Antibody Fv variants against a bacterial DUF1904 domain-containing protein

The target was a bacterial DUF1904 domain-containing protein, with this sequence: MPYLRFKGFDEGFLRKLGPLVVEEFSRVAVVPPEVVKIELLNIVQITATPRSLEIFIFPRDQKKHDAIAATLAGILGRYGYDDVHIFFVLLSPSLYYKEGIPLNNVSWLP

The starting Fv, numbered sequentially along each chain, was: VH: QITLKESGPTLVKPTQTLTLTCTVSGFSLTSYGVNWIRQPPGKALEWLGVIWGSGLKYYNAAFMSRLTITKDNSKNQVVLTMNNMDPVDTATYYCARNDGKRRGLTFDYWGQGTLVTVSS VL: DIQMTQSPSSLSASVGDRVTITCKASQDIYNFLAWYQQKPGKAPKLLIYDATSRYTGVPDRFSGSGYGTDFTFTISSLQPEDIATYFCQQDLIYPLTFGQGTKLEIK

Structure prediction before any mutation:
């Protein structure tokens, strides 16, 4: 389910970084690597804006959110991106639909 | 147009502190990482550390106890300081810039290098 | 730390020959690999980044391949000016580490 949406980054860089981000995010967020979705949003800045990373995920406790953010900030800092604003967009399983069925209403599936 | 040039002493005695200056032109130190890399005669390159545009630094743990990298953005200078030099530290010292597209931690422009000999 | 092991350590070839050099990483580095050329007394020159991509101005005869731990650098038709030492570099994690180099000579 998680979506990682980057703004203000180069596409070539994100394609190179993708496997590393998938591995580390899936480990710290405890999700299968195959469900981690990385997307680049091409934006036009109207005011001066920092680079950002939006993390769409089902809620965790605060310590888990902190660990996820720290892990991703650490990866980006390695490549000199040390002022990236990371924030979570928390979704509800009851409002996440696959093939028209909300996730928490499919009790026989994993 | 993009240049890096190392300057400093070429002969240092054991236990002394080495100070090398990398002077850059054609790019801003606020926008690019600059690395120090050395090559002992006939041996592989050894990465020493990097200072990024923001001032964020990373050092090779093998040298971390005696290594400092600083910069002055307005003077276009990056400074390597290495304490307690030993004859095994004899090498050509390079400064090098990280790739302009930030496609990783590769080095697209290098200085000519300066040979530093450590002997009595 | 990630060790980078090159083979062979030296190589002799004739002008026009196809030359192949290999680099092996001690752990998975995906495509975080670069190749450099270093001529005697000169600084290294970036040839290949991301394992397979030629840097700006690098002739077509130079190429790279591989993913994960095993990487190959190829000169498709050796030229006299290609006499140099070639080495790989991983750029996945600090400390950045280099192969020992392959010295290429013309017969």
């Amino acid at each position: 389910m998680p979506y990682l949406r980057f703004k203000g980054f180069d596409e070539g860089f994100l394609r190179k970084l993708g496997p590393l981000v998938v591995e580390e995010f899936s480990r710290v967020a405890v999700v299968p690597p195959e469900v981690v979705k990385i997307e680049l949003l091409n934006i036009v800045q109207i005011t001066a804006t920092p680079r950002s990373l939006e993390i769409f995920i089902f809620p965790r406790d605060q310590k888990k959110h902190d660990a996820i953010a720290a892990t991703l900030a650490g990866i980006l800092g390695r490549y000199g991106y040390d002022d990236v604003h990371i924030f979570f967009v928390l979704l509800s399983p009851s409002l996440y639909y696959k093939e028209g069925i909300p996730l928490n209403n499919v009790s026989w599936l994993p | 147009q993009i240049t890096l040039k190392e300057s400093g002493p070429t002969l240092v005695k054991p236990t002394q502190t080495l100070t090398l200056t990398c002077t850059v032109s054609g790019f801003s130190l606020t926008s690019y990482g600059v690395n120090w890399i050395r090559q002992p005669p006939g041996k592989a390159l050894e990465w020493l550390g990097v200072i990024w545009g923001s001032g964020l630094k990373y050092y090779n743990a093998a040298f971390m106890s005696r290594l400092t990298i600083t910069k002055d953005n307005s003077k276009n200078q990056v400074v390597l300081t290495m304490n307690n030099m030993d004859p095994v530290d004899t090498a050509t010292y390079y400064c090098a810039r990280n790739d302009g597209k930030r496609r990783g931690l590769t080095f697209d422009y290098w200085g000519q290098g300066t040979l530093v000999t450590v002997s009595s | 730390d990630i060790q980078m092991t090159q083979s062979p350590s030296s190589l002799s070839a004739s002008v026009g020959d196809r030359v192949t050099i290999t680099c092996k990483a001690s752990q998975d580095i995906y495509n975080f690999l670069a190749w450099y050329q270093q001529k005697p007394g000169k600084a290294p020159k970036l040839l290949i980044y991301d394992a397979t991509s030629r840097y700006t101005g690098v002739p077509d005869r130079f190429s790279g391949s591989g993913y994960g731990t095993d990487f190959t650098f190829t000169i498709s038709s050796l030229q006299p000016e290609d006499i140099a030492t070639y080495f790989c570099q991983q750029d996945l994690i600090y400390p950045l580490t280099f192969g020992q180099g392959t010295k290429l000579e013309i017969k």

All structures and changes in binding described here were computational predictions, not experimental observations.

The first design combined VH Tyr58→Asn and VH Leu105→Phe. Tyr58 had rested against target Gly77 and Arg78 and hydrogen-bonded to their backbone, while Leu105 had packed against target Tyr79. By the model, the variant was far less likely to bind, so the starting Fv remained the baseline. No reliable complex was predicted. Asparagine may have been too short to replace the tyrosine, or phenylalanine too bulky for the leucine's space.

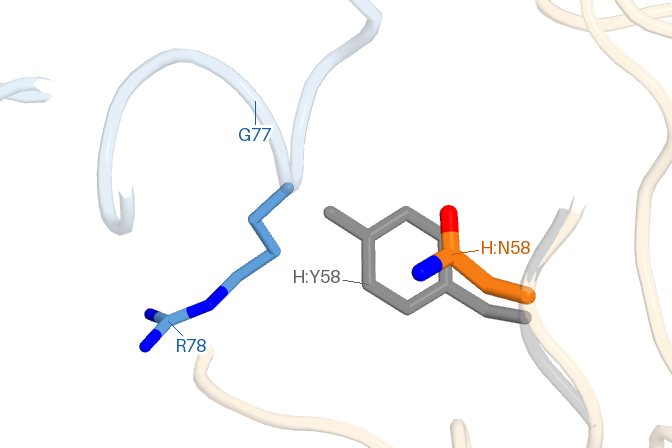
VH Tyr58→Asn is overlaid on the baseline pose near target Gly77 and Arg78, with the old side chain gray, the new one orange and target residues blue. These views use one predicted model apiece and draw its polar contacts as dashes; some don't hold up in repeat predictions, and the text doesn't count them.

The second design made two substitutions in CDR-H3, VH Arg102→Tyr and VH Leu105→Asp. Arg102 had touched target Tyr81, close to the like charge of target Arg51, and Leu105 had met target Tyr79. Predicted binding became far less likely, and the pair was dropped. The model could not place the Fv with confidence. Burying a carboxylate against an aromatic ring is costly, which made the aspartate a plausible but unproven cause.

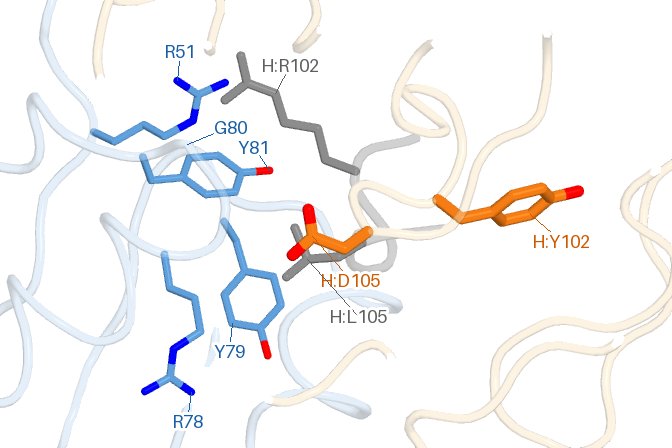
VH Arg102→Tyr and Leu105→Asp are overlaid on the baseline pose beside target Arg51, Tyr79 and Tyr81.

Next came VH Ser54→Asn with VH Leu105→Val. The serine had hydrogen-bonded to target Asp82, and the leucine had leaned on target Tyr79. The model rated this design far less likely to bind than the baseline and gave it no dependable pose. Valine might have fallen short of the tyrosine ring, and the longer asparagine might have misaligned the hydrogen bond.

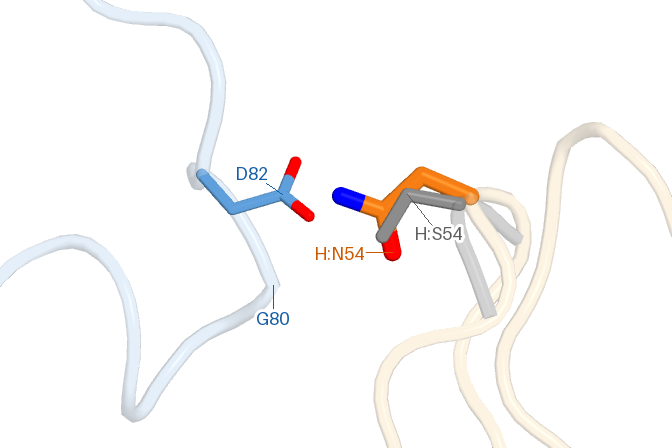
VH Ser54→Asn is superimposed on the baseline pose near target Gly80 and Asp82.

VH Ser54→Asn was then paired with VH Arg103→Trp. Ser54 had bonded to target Asp82, and Arg103 had used its backbone to hydrogen-bond to target Lys16. This combination was much less likely to bind, by the model, and was not kept. Its placement was too uncertain to interpret. Both designs containing Asn54 had fared badly, but each carried a second substitution that could have been responsible.

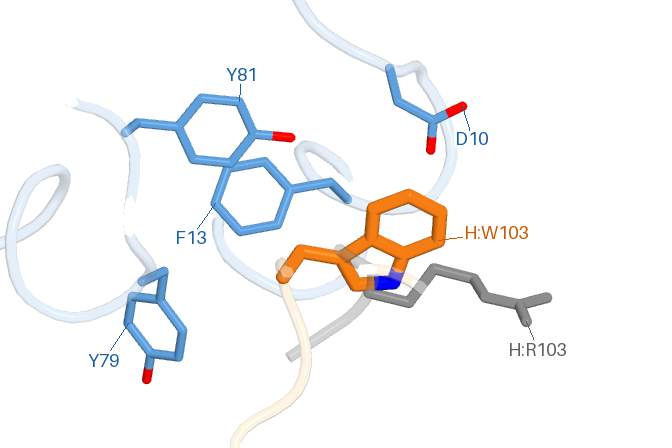
VH Arg103→Trp is shown with target Asp10, Phe13, Tyr79 and Tyr81.

The fifth design carried VL Ile93→Asp in CDR-L3, where the isoleucine had only grazed target Arg78. The model judged it more likely to bind, and it became the baseline. Asp93 lay against Arg78 and formed a salt bridge with it. The gain probably came from offering a complementary charge to an arginine that the Fv already held through packing and hydrogen bonds.

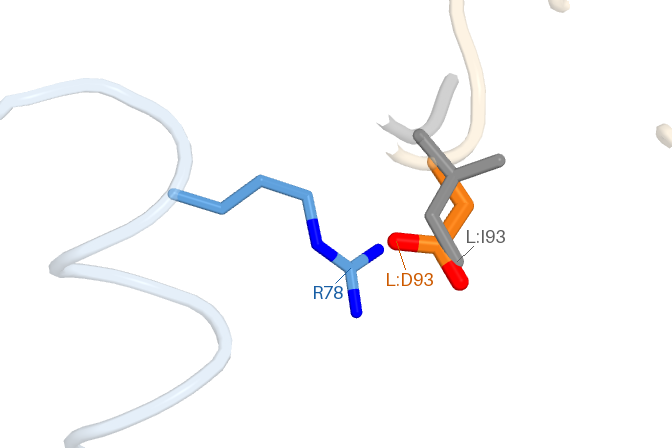
VL Ile93→Asp is shown beside target Arg78.

On that baseline, VL Phe32→Trp changed a CDR-L1 ring that had nestled against target Lys16, Leu17 and Tyr79. Binding was predicted to be less likely, and phenylalanine stayed. The tryptophan kept those contacts and added a hydrogen bond to the Lys16 backbone. However, VL Tyr30 and VL Leu92 lost their packing against target Leu20, and VL Asp91 lost its backbone hydrogen bond to target Tyr79. The larger ring seemed to gain its bond at its neighbors' expense.

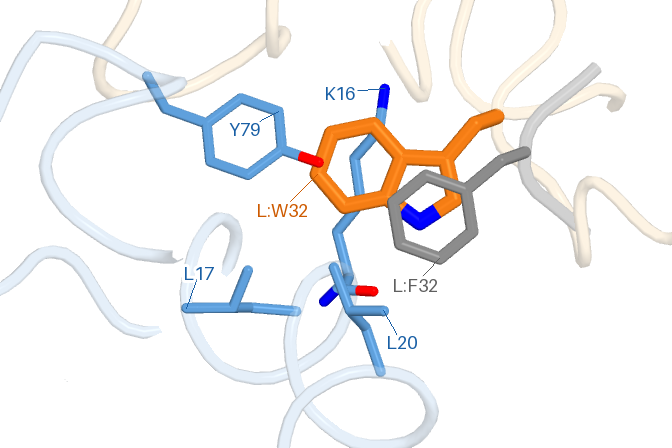
VL Phe32→Trp is shown among target Lys16, Leu17, Leu20 and Tyr79.

VH Leu105→Ile exchanged the leucine against target Tyr79 for its isomer. The result was far less likely to bind, according to the model, and was discarded. Isoleucine still packed against Tyr79, so the contacts did not explain the drop. Branching closer to the backbone may have suited this part of CDR-H3 poorly.

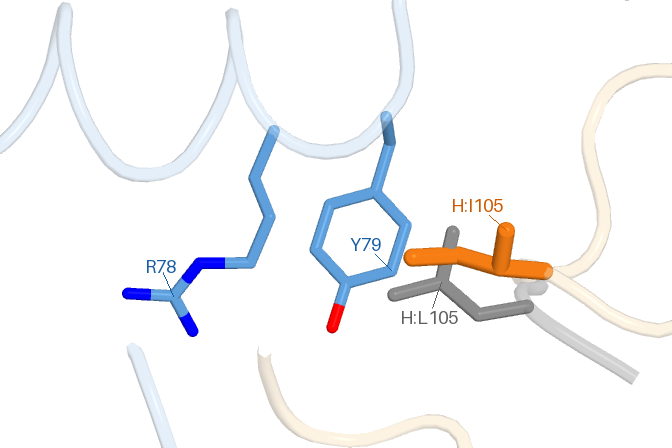
VH Leu105→Ile is shown next to target Arg78 and Tyr79.

The eighth design introduced VL Tyr94→Ser. The tyrosine had lain along target Arg78 and hydrogen-bonded to its backbone. The modelled likelihood of binding fell sharply, so tyrosine was retained. Serine made no lasting contact with the target, and packing was also lost between VL Asp93 and target Arg78 and between VL Tyr30 and target Leu20. The long aromatic side chain probably both held the arginine and steadied the surrounding VL contacts.

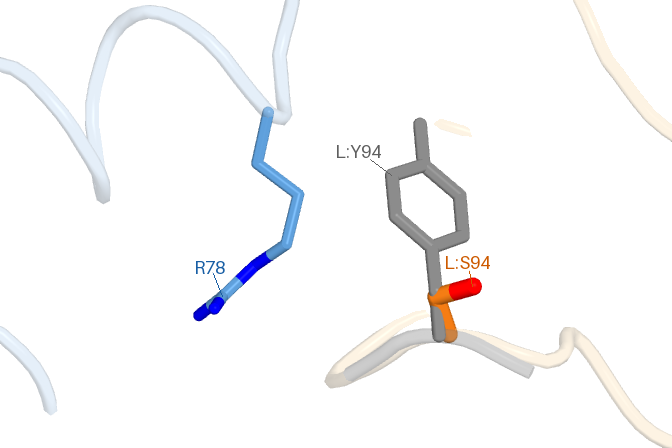
VL Tyr94→Ser is shown beside target Arg78.

VH Leu105→Trp put a large aromatic group where leucine had met target Tyr79. The model found this design far less likely to bind than the baseline, and no trustworthy pose emerged. Crowding was a reasonable explanation. Together with the isoleucine result, this suggested that the position needed a particular shape as well as hydrophobicity.

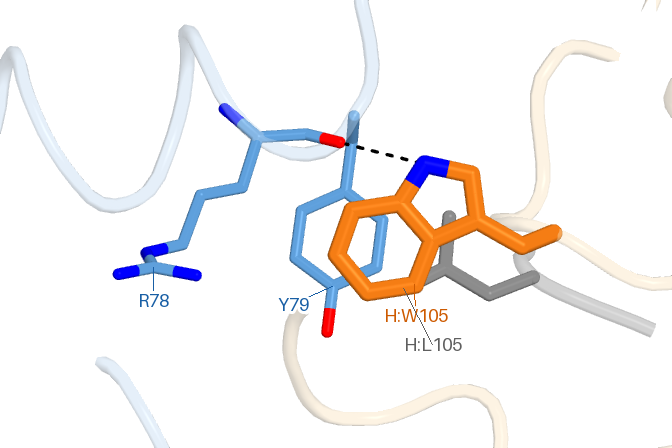
VH Leu105→Trp is shown with target Arg78 and Tyr79.

The tenth design joined VH Arg103→Lys to VH Gly104→Lys. In the current baseline, Arg103 had no persistent target contact, and Gly104 had just brushed target Lys16 and Tyr79. The pair made binding far less likely in the model and was set aside. The complex could not be predicted with confidence. Replacing glycine may have strained the loop or pushed a positive charge toward target Lys16, although that substitution was not tested alone.

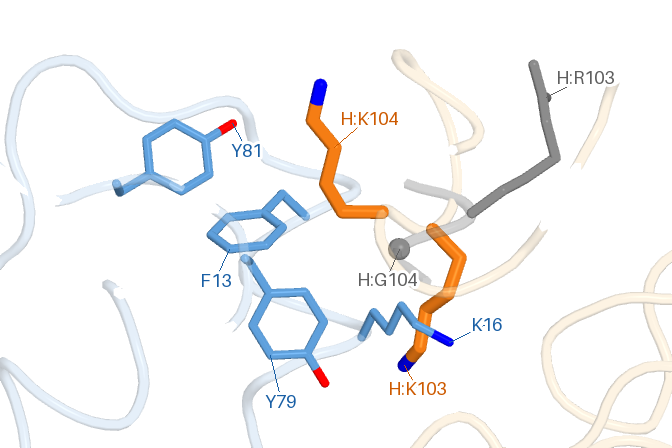
VH Arg103→Lys and Gly104→Lys are overlaid on the baseline pose near target Phe13, Lys16, Tyr79 and Tyr81.

VH Leu56→Asp and VL Phe32→Asp followed. Leu56 had rested on target Gly77 and Asp82, and Phe32 on target Lys16, Leu17 and Tyr79. By the model, this variant was far less likely to bind than the baseline, and it had no well-defined pose. Both substitutions traded hydrophobic surface for charge, and VH Asp56 might also have been repelled by target Asp82.

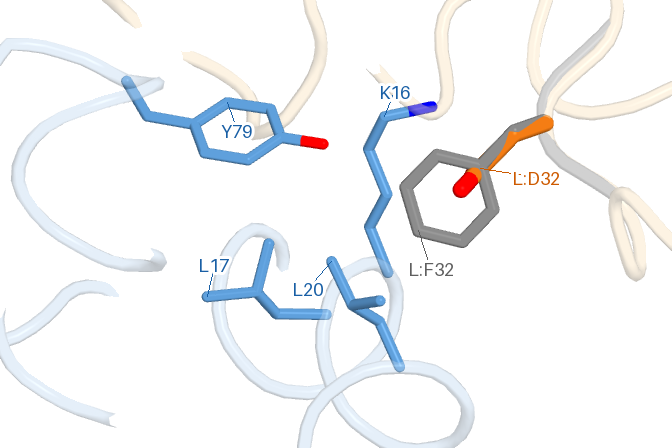
VL Phe32→Asp is superimposed on the baseline pose among target Lys16, Leu17, Leu20 and Tyr79.

The twelfth design combined VH Arg102→Ser with VH Thr106→Asp. In this baseline, Arg102 had made only glancing contact with target Asp10, and Thr106 had no stable partner on the target. The model rated the design far more likely to bind, and both substitutions joined VL Asp93 in the new baseline. Ser102 lightly touched target Phe13 and Lys16, Asp106 made no consistent target contact, and VH Arg103 now packed against target Phe13. The substituted residues' own contacts explained little. The pair may have let CDR-H3 settle differently, or helped by reducing its positive charge near target Lys16 and Arg51, but neither substitution could be credited separately.

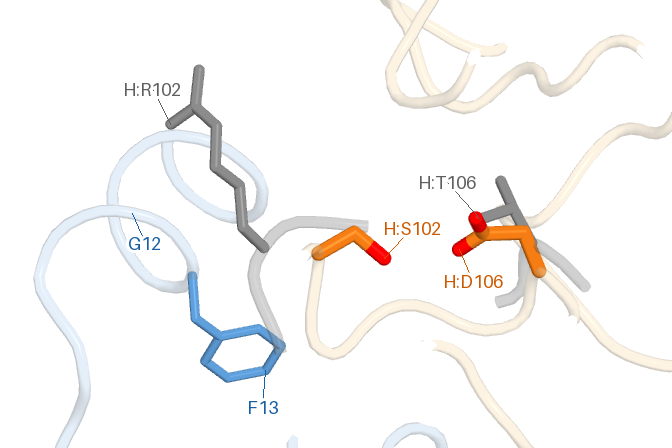
VH Arg102→Ser and Thr106→Asp are shown with target Gly12 and Phe13.

VL Tyr30→Leu and VL Tyr94→Thr were tried next. Tyr30 had covered target Pro19 and Leu20, while Tyr94 had packed along target Arg78 and bonded to its backbone. Predicted binding was much less likely, and both tyrosines stayed. Leu30 preserved the Pro19 and Leu20 contacts, but Thr94 scarcely reached Arg78. Among other shifts, VL Phe32 moved from target Leu17 to Leu20, VL Leu92 lost its backbone bond to target Tyr79, and VL Asp28 approached the like charge of target Glu23. The looser hold on Arg78 echoed the serine variant at VL position 94, though Leu30 may also have contributed.

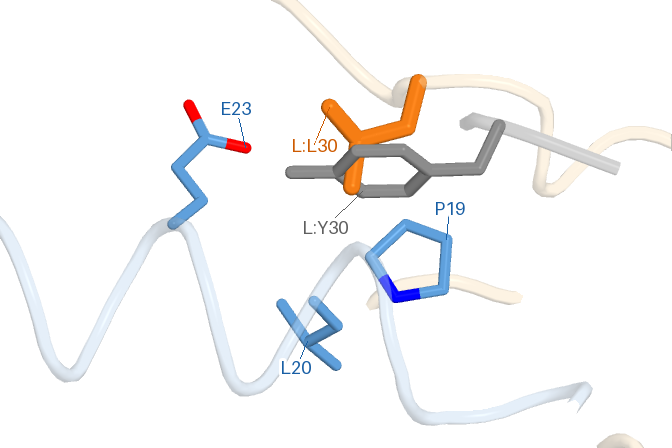
VL Tyr30→Leu is shown against target Pro19, Leu20 and Glu23.

VL Tyr30→Thr, on its own, replaced the ring lying over target Pro19 and Leu20. The model ranked it far less likely to bind than the baseline. Threonine only skimmed Pro19, and hydrogen bonds disappeared between VH Tyr58 and the target Arg78 backbone and between the VL Asp91 backbone and target Tyr79. A short side chain apparently could not cover this helical surface, with effects that extended across the interface.

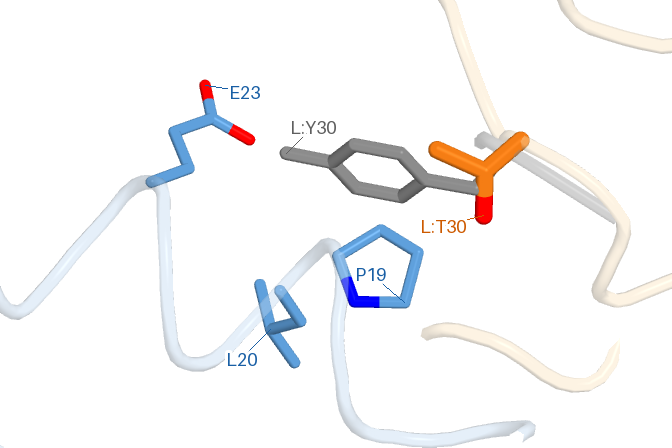
VL Tyr30→Thr is shown near target Pro19, Leu20 and Glu23.

The fifteenth design contained VH Ser54→His and VL Phe32→Tyr. Ser54 had hydrogen-bonded to target Asp82, and Phe32 had sat against target Lys16, Leu17 and Tyr79. Binding became far less likely by the model, and neither substitution was kept. Without a reliable pose, the cause stayed open. Histidine may have been too large for the serine's place, or the added hydroxyl may have fitted poorly in a snug site.

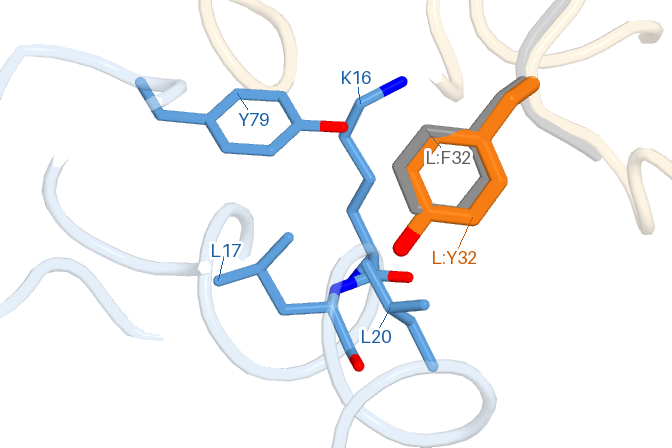
VL Phe32→Tyr is overlaid on the baseline pose with target Lys16, Leu17, Leu20 and Tyr79.

VH Leu56→Val and VH Leu105→Ile introduced beta-branched side chains where Leu56 had touched target Gly77 and Asp82 and Leu105 had touched target Arg78 and Tyr79. Relative to the baseline, the model considered this design far less likely to bind, and it found no convincing arrangement for the complex. Ile105 alone had been damaging in an earlier background and might have accounted for the result, leaving the effect of Val56 unknown.

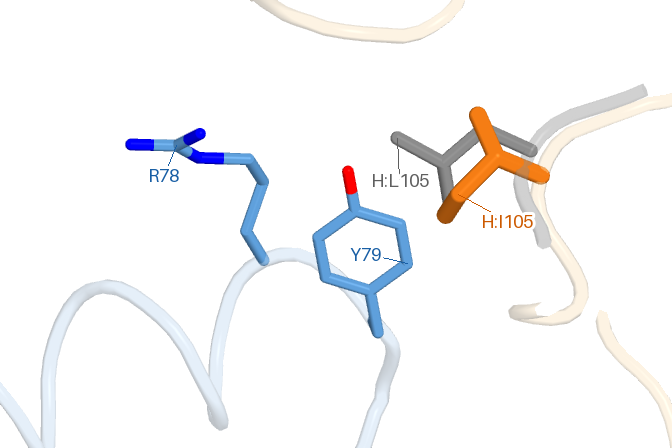
VH Leu105→Ile is superimposed on the baseline pose beside target Arg78 and Tyr79.

Another design paired VH Trp52→Gln with VL Tyr30→Ile. Trp52 had lain over target Tyr79 and Gly80, and Tyr30 over target Pro19 and Leu20. It was predicted to be far less likely to bind and was dropped. Gln52 kept the Gly80 contact and bonded to the target Arg78 backbone but left Tyr79, while Ile30 packed against target Pro19, Leu20 and Glu23. VH Ser54 switched its hydrogen bond from target Asp82 to the Gly80 backbone, VH Tyr58 lost its bond to the Arg78 backbone, and VL Asp28 drew near target Glu23. The new hydrogen bonds apparently did not make up for the lost aromatic packing and displaced neighbors.

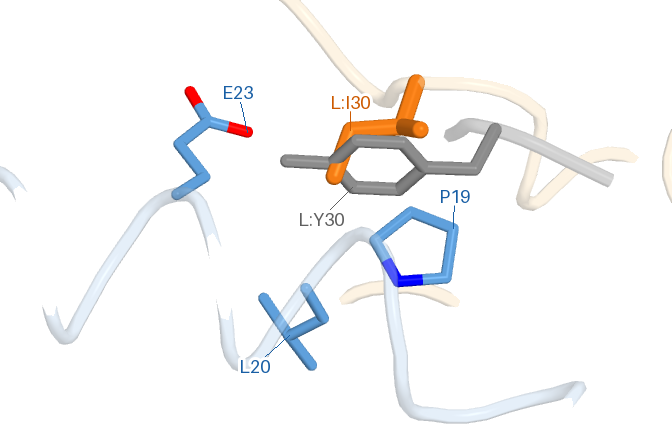
VL Tyr30→Ile is shown alongside target Pro19, Leu20 and Glu23.

VL Asp50→Trp and VL Asp93→Val replaced aspartates that had formed salt bridges with target Lys16 and Arg78, respectively. The model made this variant far less likely to bind, and the baseline stood. Trp50 packed against target Gly12 and Lys16, and Val93 hardly touched Arg78. VH Leu105 also lost its packing with target Arg78, as did VL Tyr30 with target Leu20. Hydrophobic contact seemed a poor replacement for charge pairing, in line with the earlier comparison of isoleucine and aspartate at VL position 93.

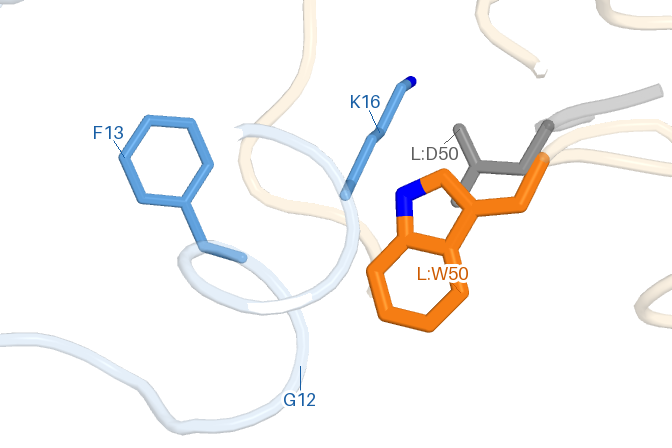
VL Asp50→Trp is shown with target Gly12, Phe13 and Lys16.

The best design of the series was the twelfth, carrying VL Ile93→Asp, VH Arg102→Ser and VH Thr106→Asp. By the model, it was far more likely to bind than the starting Fv, and its interface was predicted with confidence.

Its sequence was: VH: QITLKESGPTLVKPTQTLTLTCTVSGFSLTSYGVNWIRQPPGKALEWLGVIWGSGLKYYNAAFMSRLTITKDNSKNQVVLTMNNMDPVDTATYYCARNDGKSRGLDFDYWGQGTLVTVSS VL: DIQMTQSPSSLSASVGDRVTITCKASQDIYNFLAWYQQKPGKAPKLLIYDATSRYTGVPDRFSGSGYGTDFTFTISSLQPEDIATYFCQQDLDYPLTFGQGTKLEIK

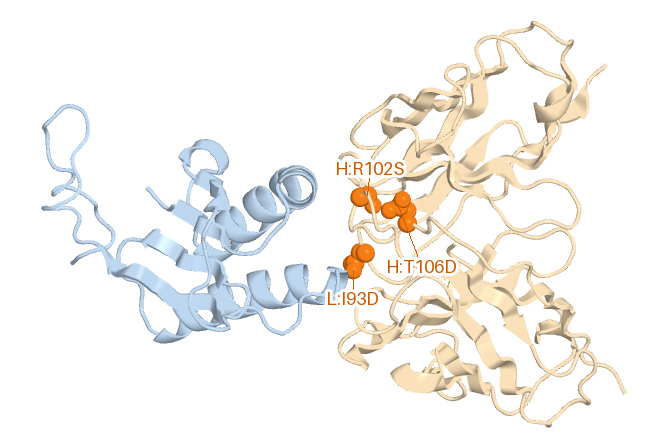
The whole final complex is shown with the target pale blue, the Fv pale orange and the side chains that differ from the start as orange spheres.

Overall, the predictions favored a binder that met the target's basic residues with acidic ones and surrounded target Gly77 to Gly80 with closely fitted aromatic and aliphatic side chains. VL Asp50 and Asp91 paired with target Lys16, and VL Asp93 with target Arg78. VH Tyr58 and VL Tyr94 supplied both packing and hydrogen bonds to the target backbone around Arg78, while VH Trp52, VH Leu105 and VL Phe32 enclosed target Tyr79. VL Tyr30 and Leu92 covered the target helix around Leu20, and VH Ser54 and Leu56 met target Asp82. In CDR-H3, the model preferred Ser102 and Asp106, taken together, to the more positively charged original loop.

The predictions argued most directly against reshaping or enlarging VH Leu105, enlarging VL Phe32 to tryptophan, and reducing VL Tyr30 or Tyr94 to small polar residues. They also disfavored trading the VL salt bridges for hydrophobic contacts. Keeping VH Trp52, Ser54, Leu56, Tyr58 and Gly104 looked prudent, although those positions were changed only in paired substitutions. An added hydrogen bond was not favored when it came at the cost of the existing packing.